Changing a nanobody against a fungal DUF427 protein

A glutamate sat on a strand just past a loop of the target, within reach of the nanobody's CDR2, while nearby valines and an aspartate faced CDR3. The target was a DUF427 domain-containing protein from Dikarya, possibly a single domain of a longer chain. All structures and binding effects described here were predicted by computation, and none was measured.

Target sequence: MSCATAKIGKTVLAKTDQWECVEGNVYFPRSSLQDSTGAFSLVKCDASTHCPWKGKASYYDIVIAETETVISEAAWYYEEPYKAAQNIKDYIAFYKNKVDVVVVVE

Starting nanobody: QVQLVESGGGLVQSGDSLRLSCTASGRGIDIPVMGWYRQAPGKRRELVADIGRRGRIKYADSVKGRFTISRDNTKDTVYLQMNSLKPEDTAVYYCNAIDLRYLYKYWGKGTQVTVSS

The two are predicted to dock like this:
């Protein structure tokens, strides 16, 4: 059974058996976010980047409630992706140097 | 939705002290983290210090031992005591707050700190 998981320490951010992989990044559907527990929050920040074929990326900081830790610009998503990237519209990807992203293929 | 008002900047001489303050206001705000960033001309905005509601503190290495951050949770106010100021501390200092009511990272308009030699 295949599974993708995003974590910071013991805090699980997302877990899913259905994800998109684009340019080596794991894109999690929003339904897979474990944010209802209050253990972390995704906080929109001012950062943006542009990809010629995906469009404009928006960014989140991740705030860990227990430690009061802020991981700046740790996640991104495409709110209005171009045609070729519609499969990842509103999906969330995490930087692997800031978030532990593990994929297990079985 | 969240208003941040900074005060306390100014022009001082090397070795002087300044105290910055910033108050967050807004309906039903929930501010777990407040902090100070600074931006010198031609440079990126960088973290100076932040402080959590339960007292967790982080400082940039360049200010450790000289600057002290504190907050008053009853007023949603953050302070930055800046001692032993150097010309390299010259920058616009921005108050920052993370609000969980609206899930946004808010910034103040900035206050200028200028340290002459």
């Amino acid at each position: 059974m295949s599974c993708a998981t995003a974590k910071i320490g013991k805090t699980v951010l997302a877990k899913t058996d259905q994800w998109e992989c684009v340019e080596g990044n794991v894109y999690f559907p929003r339904s897979s976010l474990q944010d209802s527990t209050g253990a972390f929050s995704l906080v929109k920040c001012d950062a943006s980047t542009h990809c010629p074929w995906k469009g404009k990326a928006s960014y989140y900081d991740i705030v860990i409630a227990e430690t009061e830790t802020v991981i700046s610009e740790a996640a991104w998503y495409y709110e209005e992706p171009y045609k070729a990237a519609q499969n990842i519209k509103d999906y969330i990807a995490f930087y692997k140097n800031k978030v532990d992203v593990v994929v297990v293929v079985e | 939705q969240v208003q941040l008002v900074e005060s306390g900047g100014g022009l001082v001489q090397s070795g002087d002290s300044l105290r910055l303050s910033c108050t967050a206001s807004g309906r039903g705000i929930d501010i777990p983290v407040m902090g100070w960033y600074r931006q010198a001309p031609g440079k990126r905005r960088e973290l100076v210090a932040d402080i959590g509601r339960r007292g967790r503190i982080k400082y940039a290495d360049s200010v450790k031992g000289r600057f002290t951050i504190s907050r008053d949770n009853t007023k949603d106010t953050v302070y930055l005591q800046m001692n032993s100021l150097k010309p390299e501390d010259t920058a616009v200092y921005y108050c920052n707050a993370i609000d969980l009511r609206y899930l946004y990272k808010y910034w103040g308009k900035g206050t200028q700190v200028t340290v002459s030699s």

Residues are numbered sequentially along each chain, without an antibody numbering scheme. In the starting model, the binder's CDR2 met that glutamate, E68, and the target loop before it. V33 of CDR1 rested on target V70, and CDR3 lay against target V43, K44, D61, V63 and V70. Each variant was made from, and compared with, the best design up to that point, called the parent sequence.

The first change was R53E in CDR2, where the arginine made a backbone hydrogen bond to target E68. The variant came out behind in the prediction. E53 kept that bond, and binder K105 gained packing on target D61, but the new carboxylate sat close to that of E68. Repulsion between the two may have contributed.

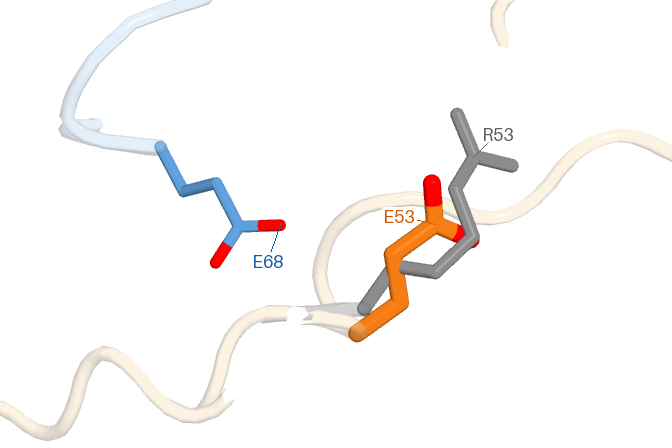
R53E beside target E68, with the old side chain in gray, the new one in orange and the target in blue. Here and below, any dashes link polar atoms that lie close in one sampled model; only those that persist from model to model count as bonds in the text.

R54Y/R56S/K105Y altered both CDR2 and CDR3. R54 packed on target E68, formed a salt bridge and a backbone hydrogen bond with it, and bonded to the backbone of A65 and E66. R56 hydrogen-bonded to the backbone of target T67, while K105 paired backbones with target K44 and formed a salt bridge with D61. This variant was predicted to bind far worse, and the model could not place it reliably. Removing three positive charges from an interface with an acidic partner at each end was a plausible cause, though no single change could be blamed.

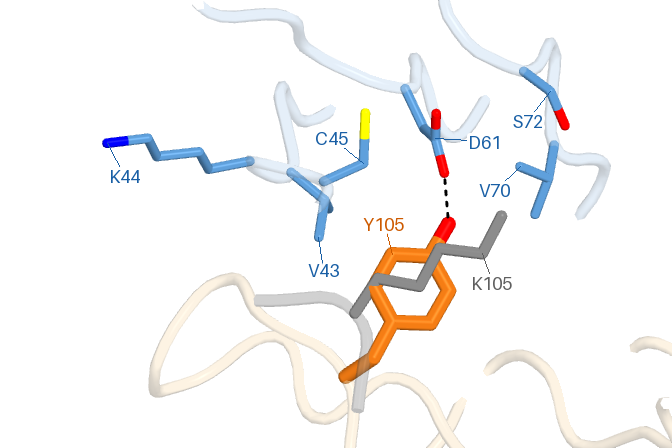
K105Y among target V43, K44, C45, D61, V70 and S72.

G52A added a methyl group in CDR2, where the glycine only grazed target E68. The result was a better predicted binder. A52 packed against E68, probably filling a small gap without adding charge or much bulk. G52A was carried forward into the parent sequence.

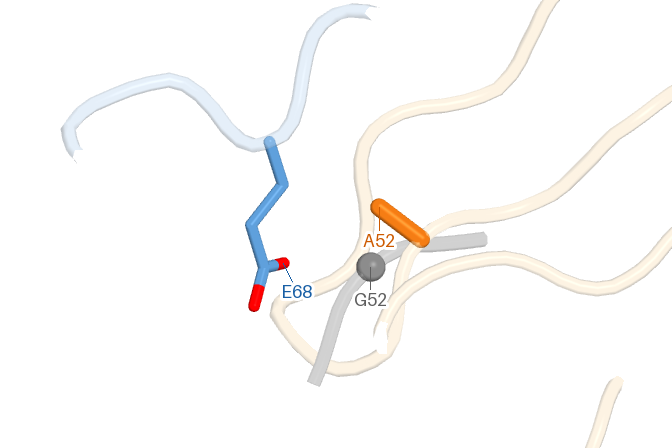
G52A next to target E68.

In A52G/R56K/L103G, the residues replaced were the alanine against target E68, the arginine bonded to the backbone of T67, and a CDR3 leucine whose backbone paired with that of K44. The variant fell far behind in the prediction and had no dependable bound arrangement. It gave up the useful methyl group, and a glycine at 103 may also have loosened the paired backbone, but the three effects could not be separated.

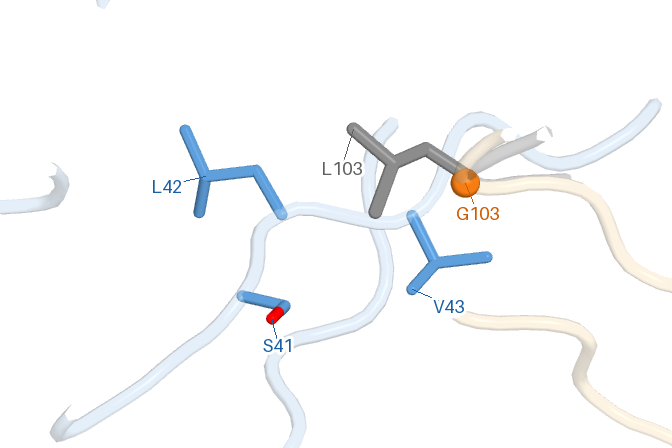
L103G alongside target S41, L42 and V43.

R54Q/L100Y/Y104D replaced the arginine that reached target A65, E66 and E68, a leucine that brushed S41 and V43, and a tyrosine that packed on K44. Predicted binding was far worse, with no trustworthy model of the complex. The shift toward negative charge may have suited this partly acidic surface poorly, although any of the three changes could have contributed.

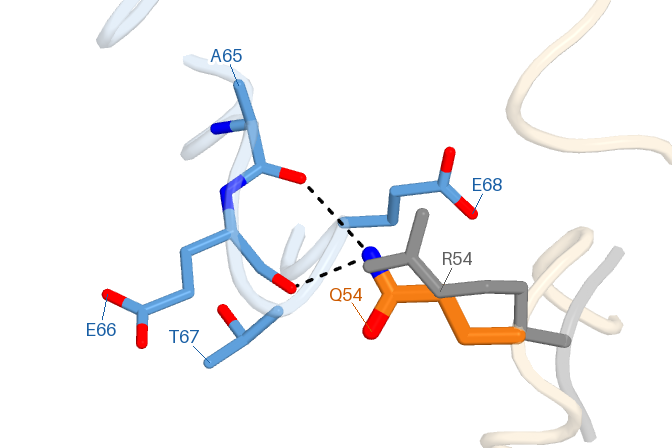
R54Q near target A65, E66, T67 and E68.

Y104N changed only the CDR3 tyrosine lying against target K44. It gave a poorer predicted binder. The asparagine made just glancing contact with V43 and K44. An aromatic ring can cover the hydrocarbon stretch of a lysine side chain, and the short amide probably could not replace that surface.

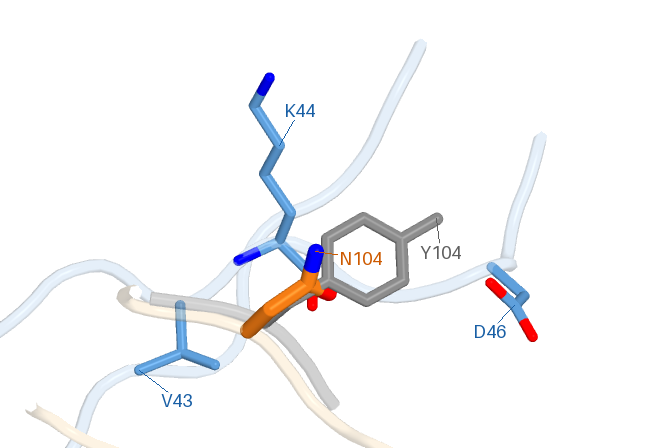
Y104N with target V43, K44 and D46.

R53A shortened an arginine that, in the parent sequence containing A52, made a salt bridge with target E68 as well as its backbone hydrogen bond. The prediction put this variant far behind, and no convincing placement emerged. Losing the salt bridge was an obvious suspect, yet charge could not be the whole explanation, because reversing it with R53E had cost less in the starting design.

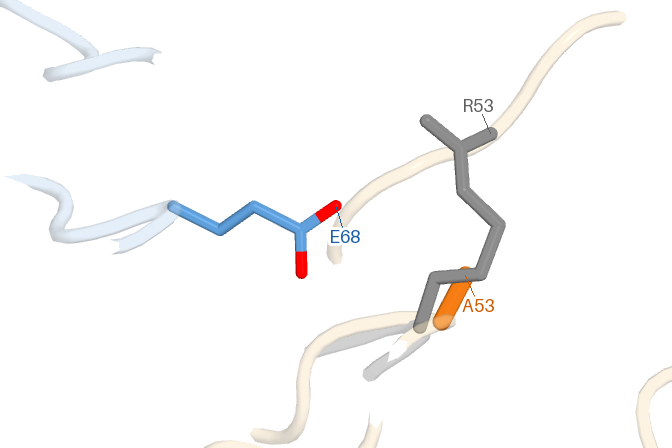
R53A beside target E68.

Y104D put an acid in place of the tyrosine on target K44, and it was predicted to bind far worse. Like asparagine, aspartate hardly reached V43 and K44, and binder K105 also lost its backbone hydrogen bond to K44. No salt bridge with the target lysine formed. The larger penalty may have come from adding negative charge near target D46 on top of losing the ring.

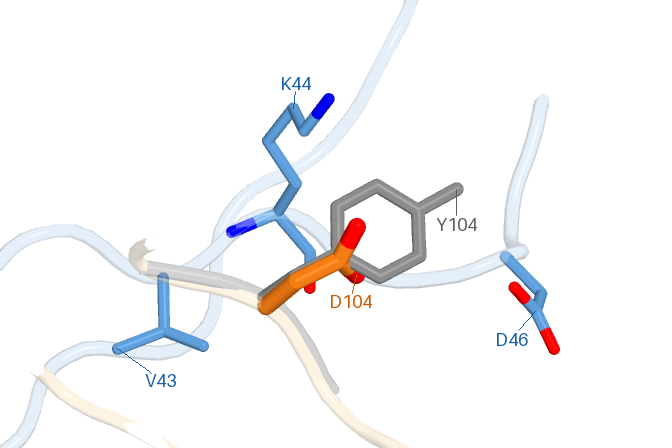
Y104D with target V43, K44 and D46.

R54T exchanged the long arginine, with its bonds to target A65, E66 and E68, for a small polar residue. The variant came out behind in the prediction. T54 scarcely touched E68, and binder A52 lost its packing there too. Threonine apparently offered too little surface to make up for the contacts it removed.

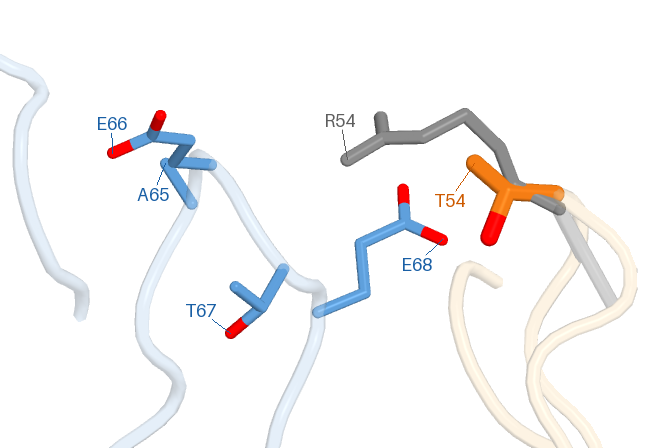
R54T near target A65, E66, T67 and E68.

L100Y/L103M/K105I lay entirely in CDR3. L100 lightly touched target S41 and V43, L103 and K105 both paired backbones with K44, and K105 also packed on C45 and formed the salt bridge with D61. This was a much poorer predicted binder, whose position on the target remained uncertain. Isoleucine could not keep the salt bridge, a possible cause, but the other two changes may have mattered as much.

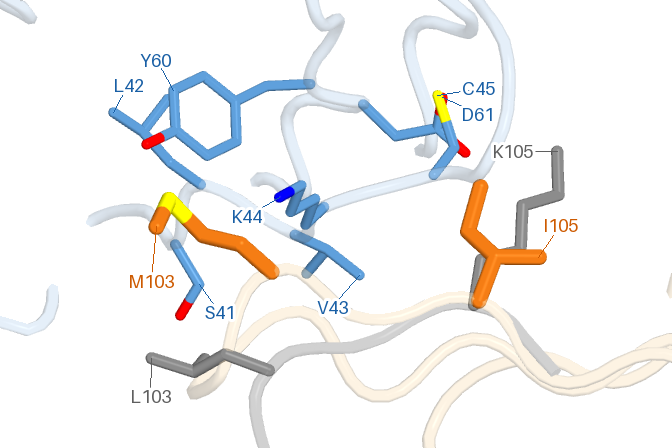
K105I and L103M, with the variant laid onto the earlier design's pose, near target S41, L42, V43, K44, C45, Y60 and D61.

R53N offered a neutral amide in place of the arginine paired with target E68. It too was predicted to bind far worse and could not be placed with confidence. Since the longer glutamate had kept the backbone bond while alanine and asparagine gave no reliable complex, side-chain length might have mattered along with charge. The contacts did not settle this.

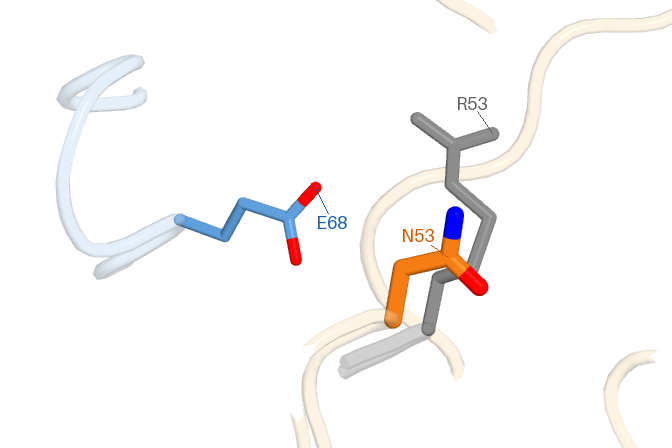
R53N beside target E68.

L103I swapped the leucine that paired backbones with target K44 for its isomer. The variant landed far behind in the prediction, without a credible bound structure. A backbone contact alone did not explain such sensitivity. Isoleucine branches closer to the main chain than leucine, which might have disturbed the shape of CDR3.

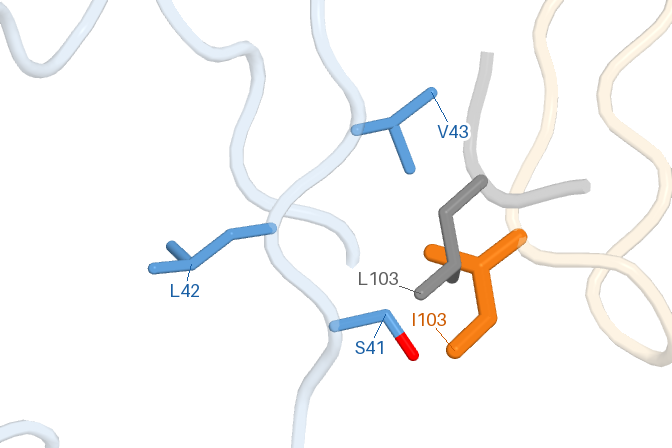
L103I alongside target S41, L42 and V43.

I98E changed the CDR3 isoleucine that packed on target V43, V63 and V70. Predicted binding was far worse, and the model found no settled way to dock the variant. A carboxylate there would probably have shed water against three nonpolar side chains while also approaching the negative charge of target D61.

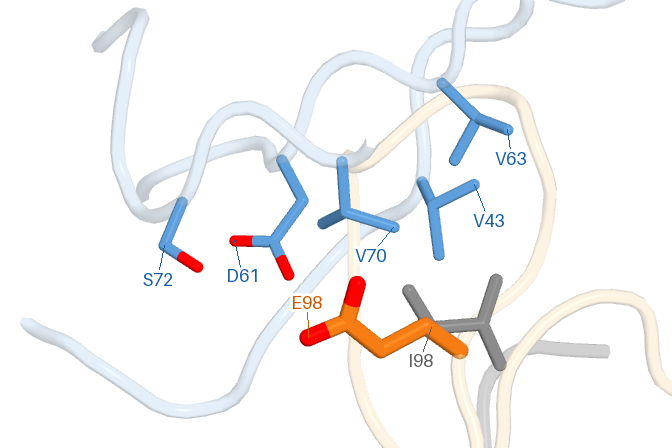
I98E, with the variant laid onto the earlier design's pose, among target V43, D61, V63, V70 and S72.

R54I put a branched hydrocarbon in place of the arginine that bonded to target A65 and E66 and formed a salt bridge with E68. This variant came out ahead in the prediction. I54 gave up the salt bridge and the bonds to A65 and E66, but kept the backbone hydrogen bond to E68 and packed on both T67 and E68. Exposed salt bridges often contribute little, and snug packing, which the smaller threonine had not achieved, seemed to be worth more here. The parent sequence now carried G52A/R54I.

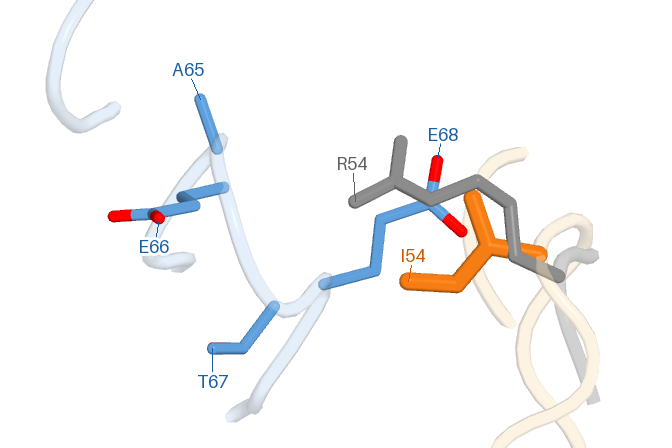
R54I near target A65, E66, T67 and E68.

I54Y enlarged the residue that had just settled against target T67 and E68. The result was a far poorer predicted binder. Y54 still packed on E68 but lost the T67 contact, and neither it nor binder R53 kept a backbone hydrogen bond to E68. The ring was probably too bulky to let CDR2 lie close to the target strand.

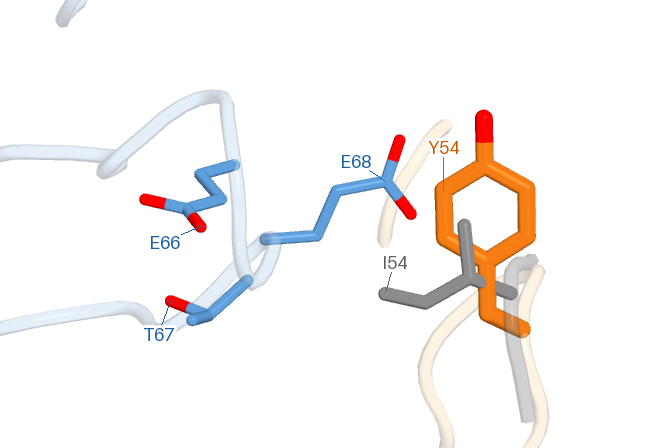
I54Y with target E66, T67 and E68.

I98Y/Y102R/Y104N changed the isoleucine on the three target valines, a tyrosine with no persistent target contact, and the tyrosine on target K44. The variant was predicted to bind better. Y98 kept the packing on V43, V63 and V70 and added both packing and a hydrogen bond with D61. R102 remained without a steady partner, N104 only skimmed V43 and K44, and binder K105 lost its backbone bond to K44. Y104N had been unfavorable alone, so the new contacts of Y98 were a plausible source of the gain, but neither I98Y nor Y102R was tested separately. All three changes entered the parent sequence.

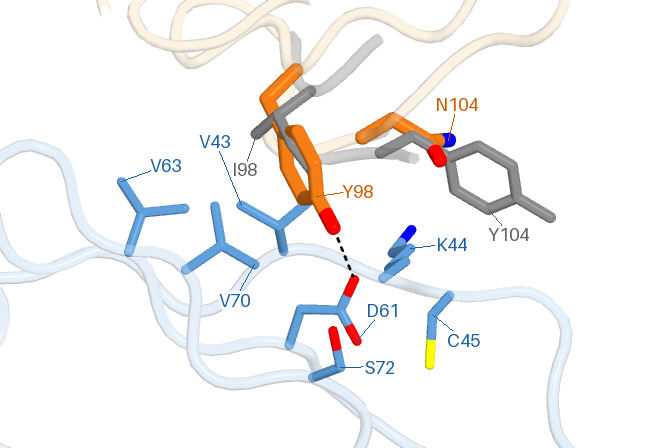
I98Y and Y104N among target V43, K44, C45, D61, V63, V70 and S72.

V33K placed a lysine in CDR1, where the valine by then packed on both target E68 and V70. The variant came out behind in the prediction. K33 kept the contact with V70 but lost that with E68 and formed no salt bridge. The compact valine probably fitted this spot better than a long, charged chain.

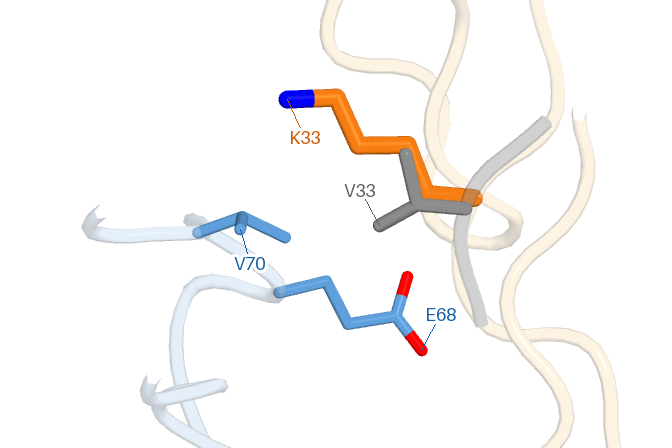
V33K beside target E68 and V70.

The best design overall carried G52A/R54I/I98Y/Y102R/Y104N. It was predicted to bind far better than the starting nanobody, and its interface was modelled with confidence.

Final nanobody: QVQLVESGGGLVQSGDSLRLSCTASGRGIDIPVMGWYRQAPGKRRELVADIARIGRIKYADSVKGRFTISRDNTKDTVYLQMNSLKPEDTAVYYCNAYDLRRLNKYWGKGTQVTVSS

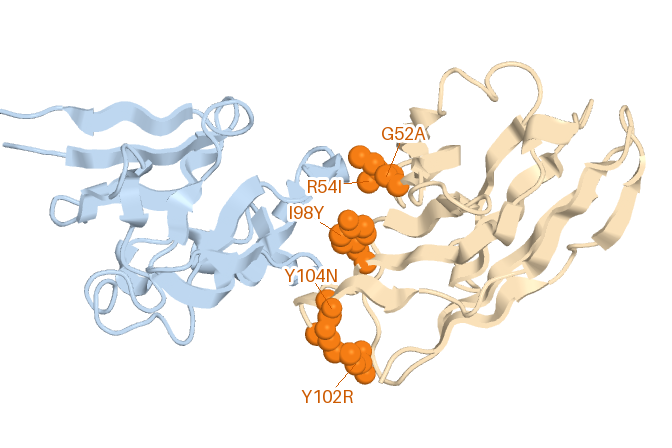
The whole final complex, with the target in pale blue, the binder in pale orange and the side chains that differ from the start as orange spheres.

Around target E68, the predictions favored close nonpolar packing together with one salt bridge. Binder P32, V33, A52 and I54 all lay against the glutamate, R53 supplied the opposite charge, and R56 bonded to the backbone of target T67. Position 53 did best as arginine, position 52 as alanine, and position 54 as isoleucine, with threonine apparently too small and tyrosine too large. Nearness to an acid was not enough to make a positive residue the best choice at 33 or 54.

On the CDR3 side, the predictions favored a large, uncharged residue at 98 to cover target V43, V63 and V70, with tyrosine also reaching D61 in the best design. They favored keeping leucine at 103, where the backbone paired with target K44. Lysine at 105 held a salt bridge with D61, though it was never changed alone. Tyrosine beat asparagine at 104 in the direct comparison, even though the final design carried asparagine. The changes to avoid, by these predictions, were acids at 53, 98 and 104, short side chains at 53, and even the conservative swap to isoleucine at 103.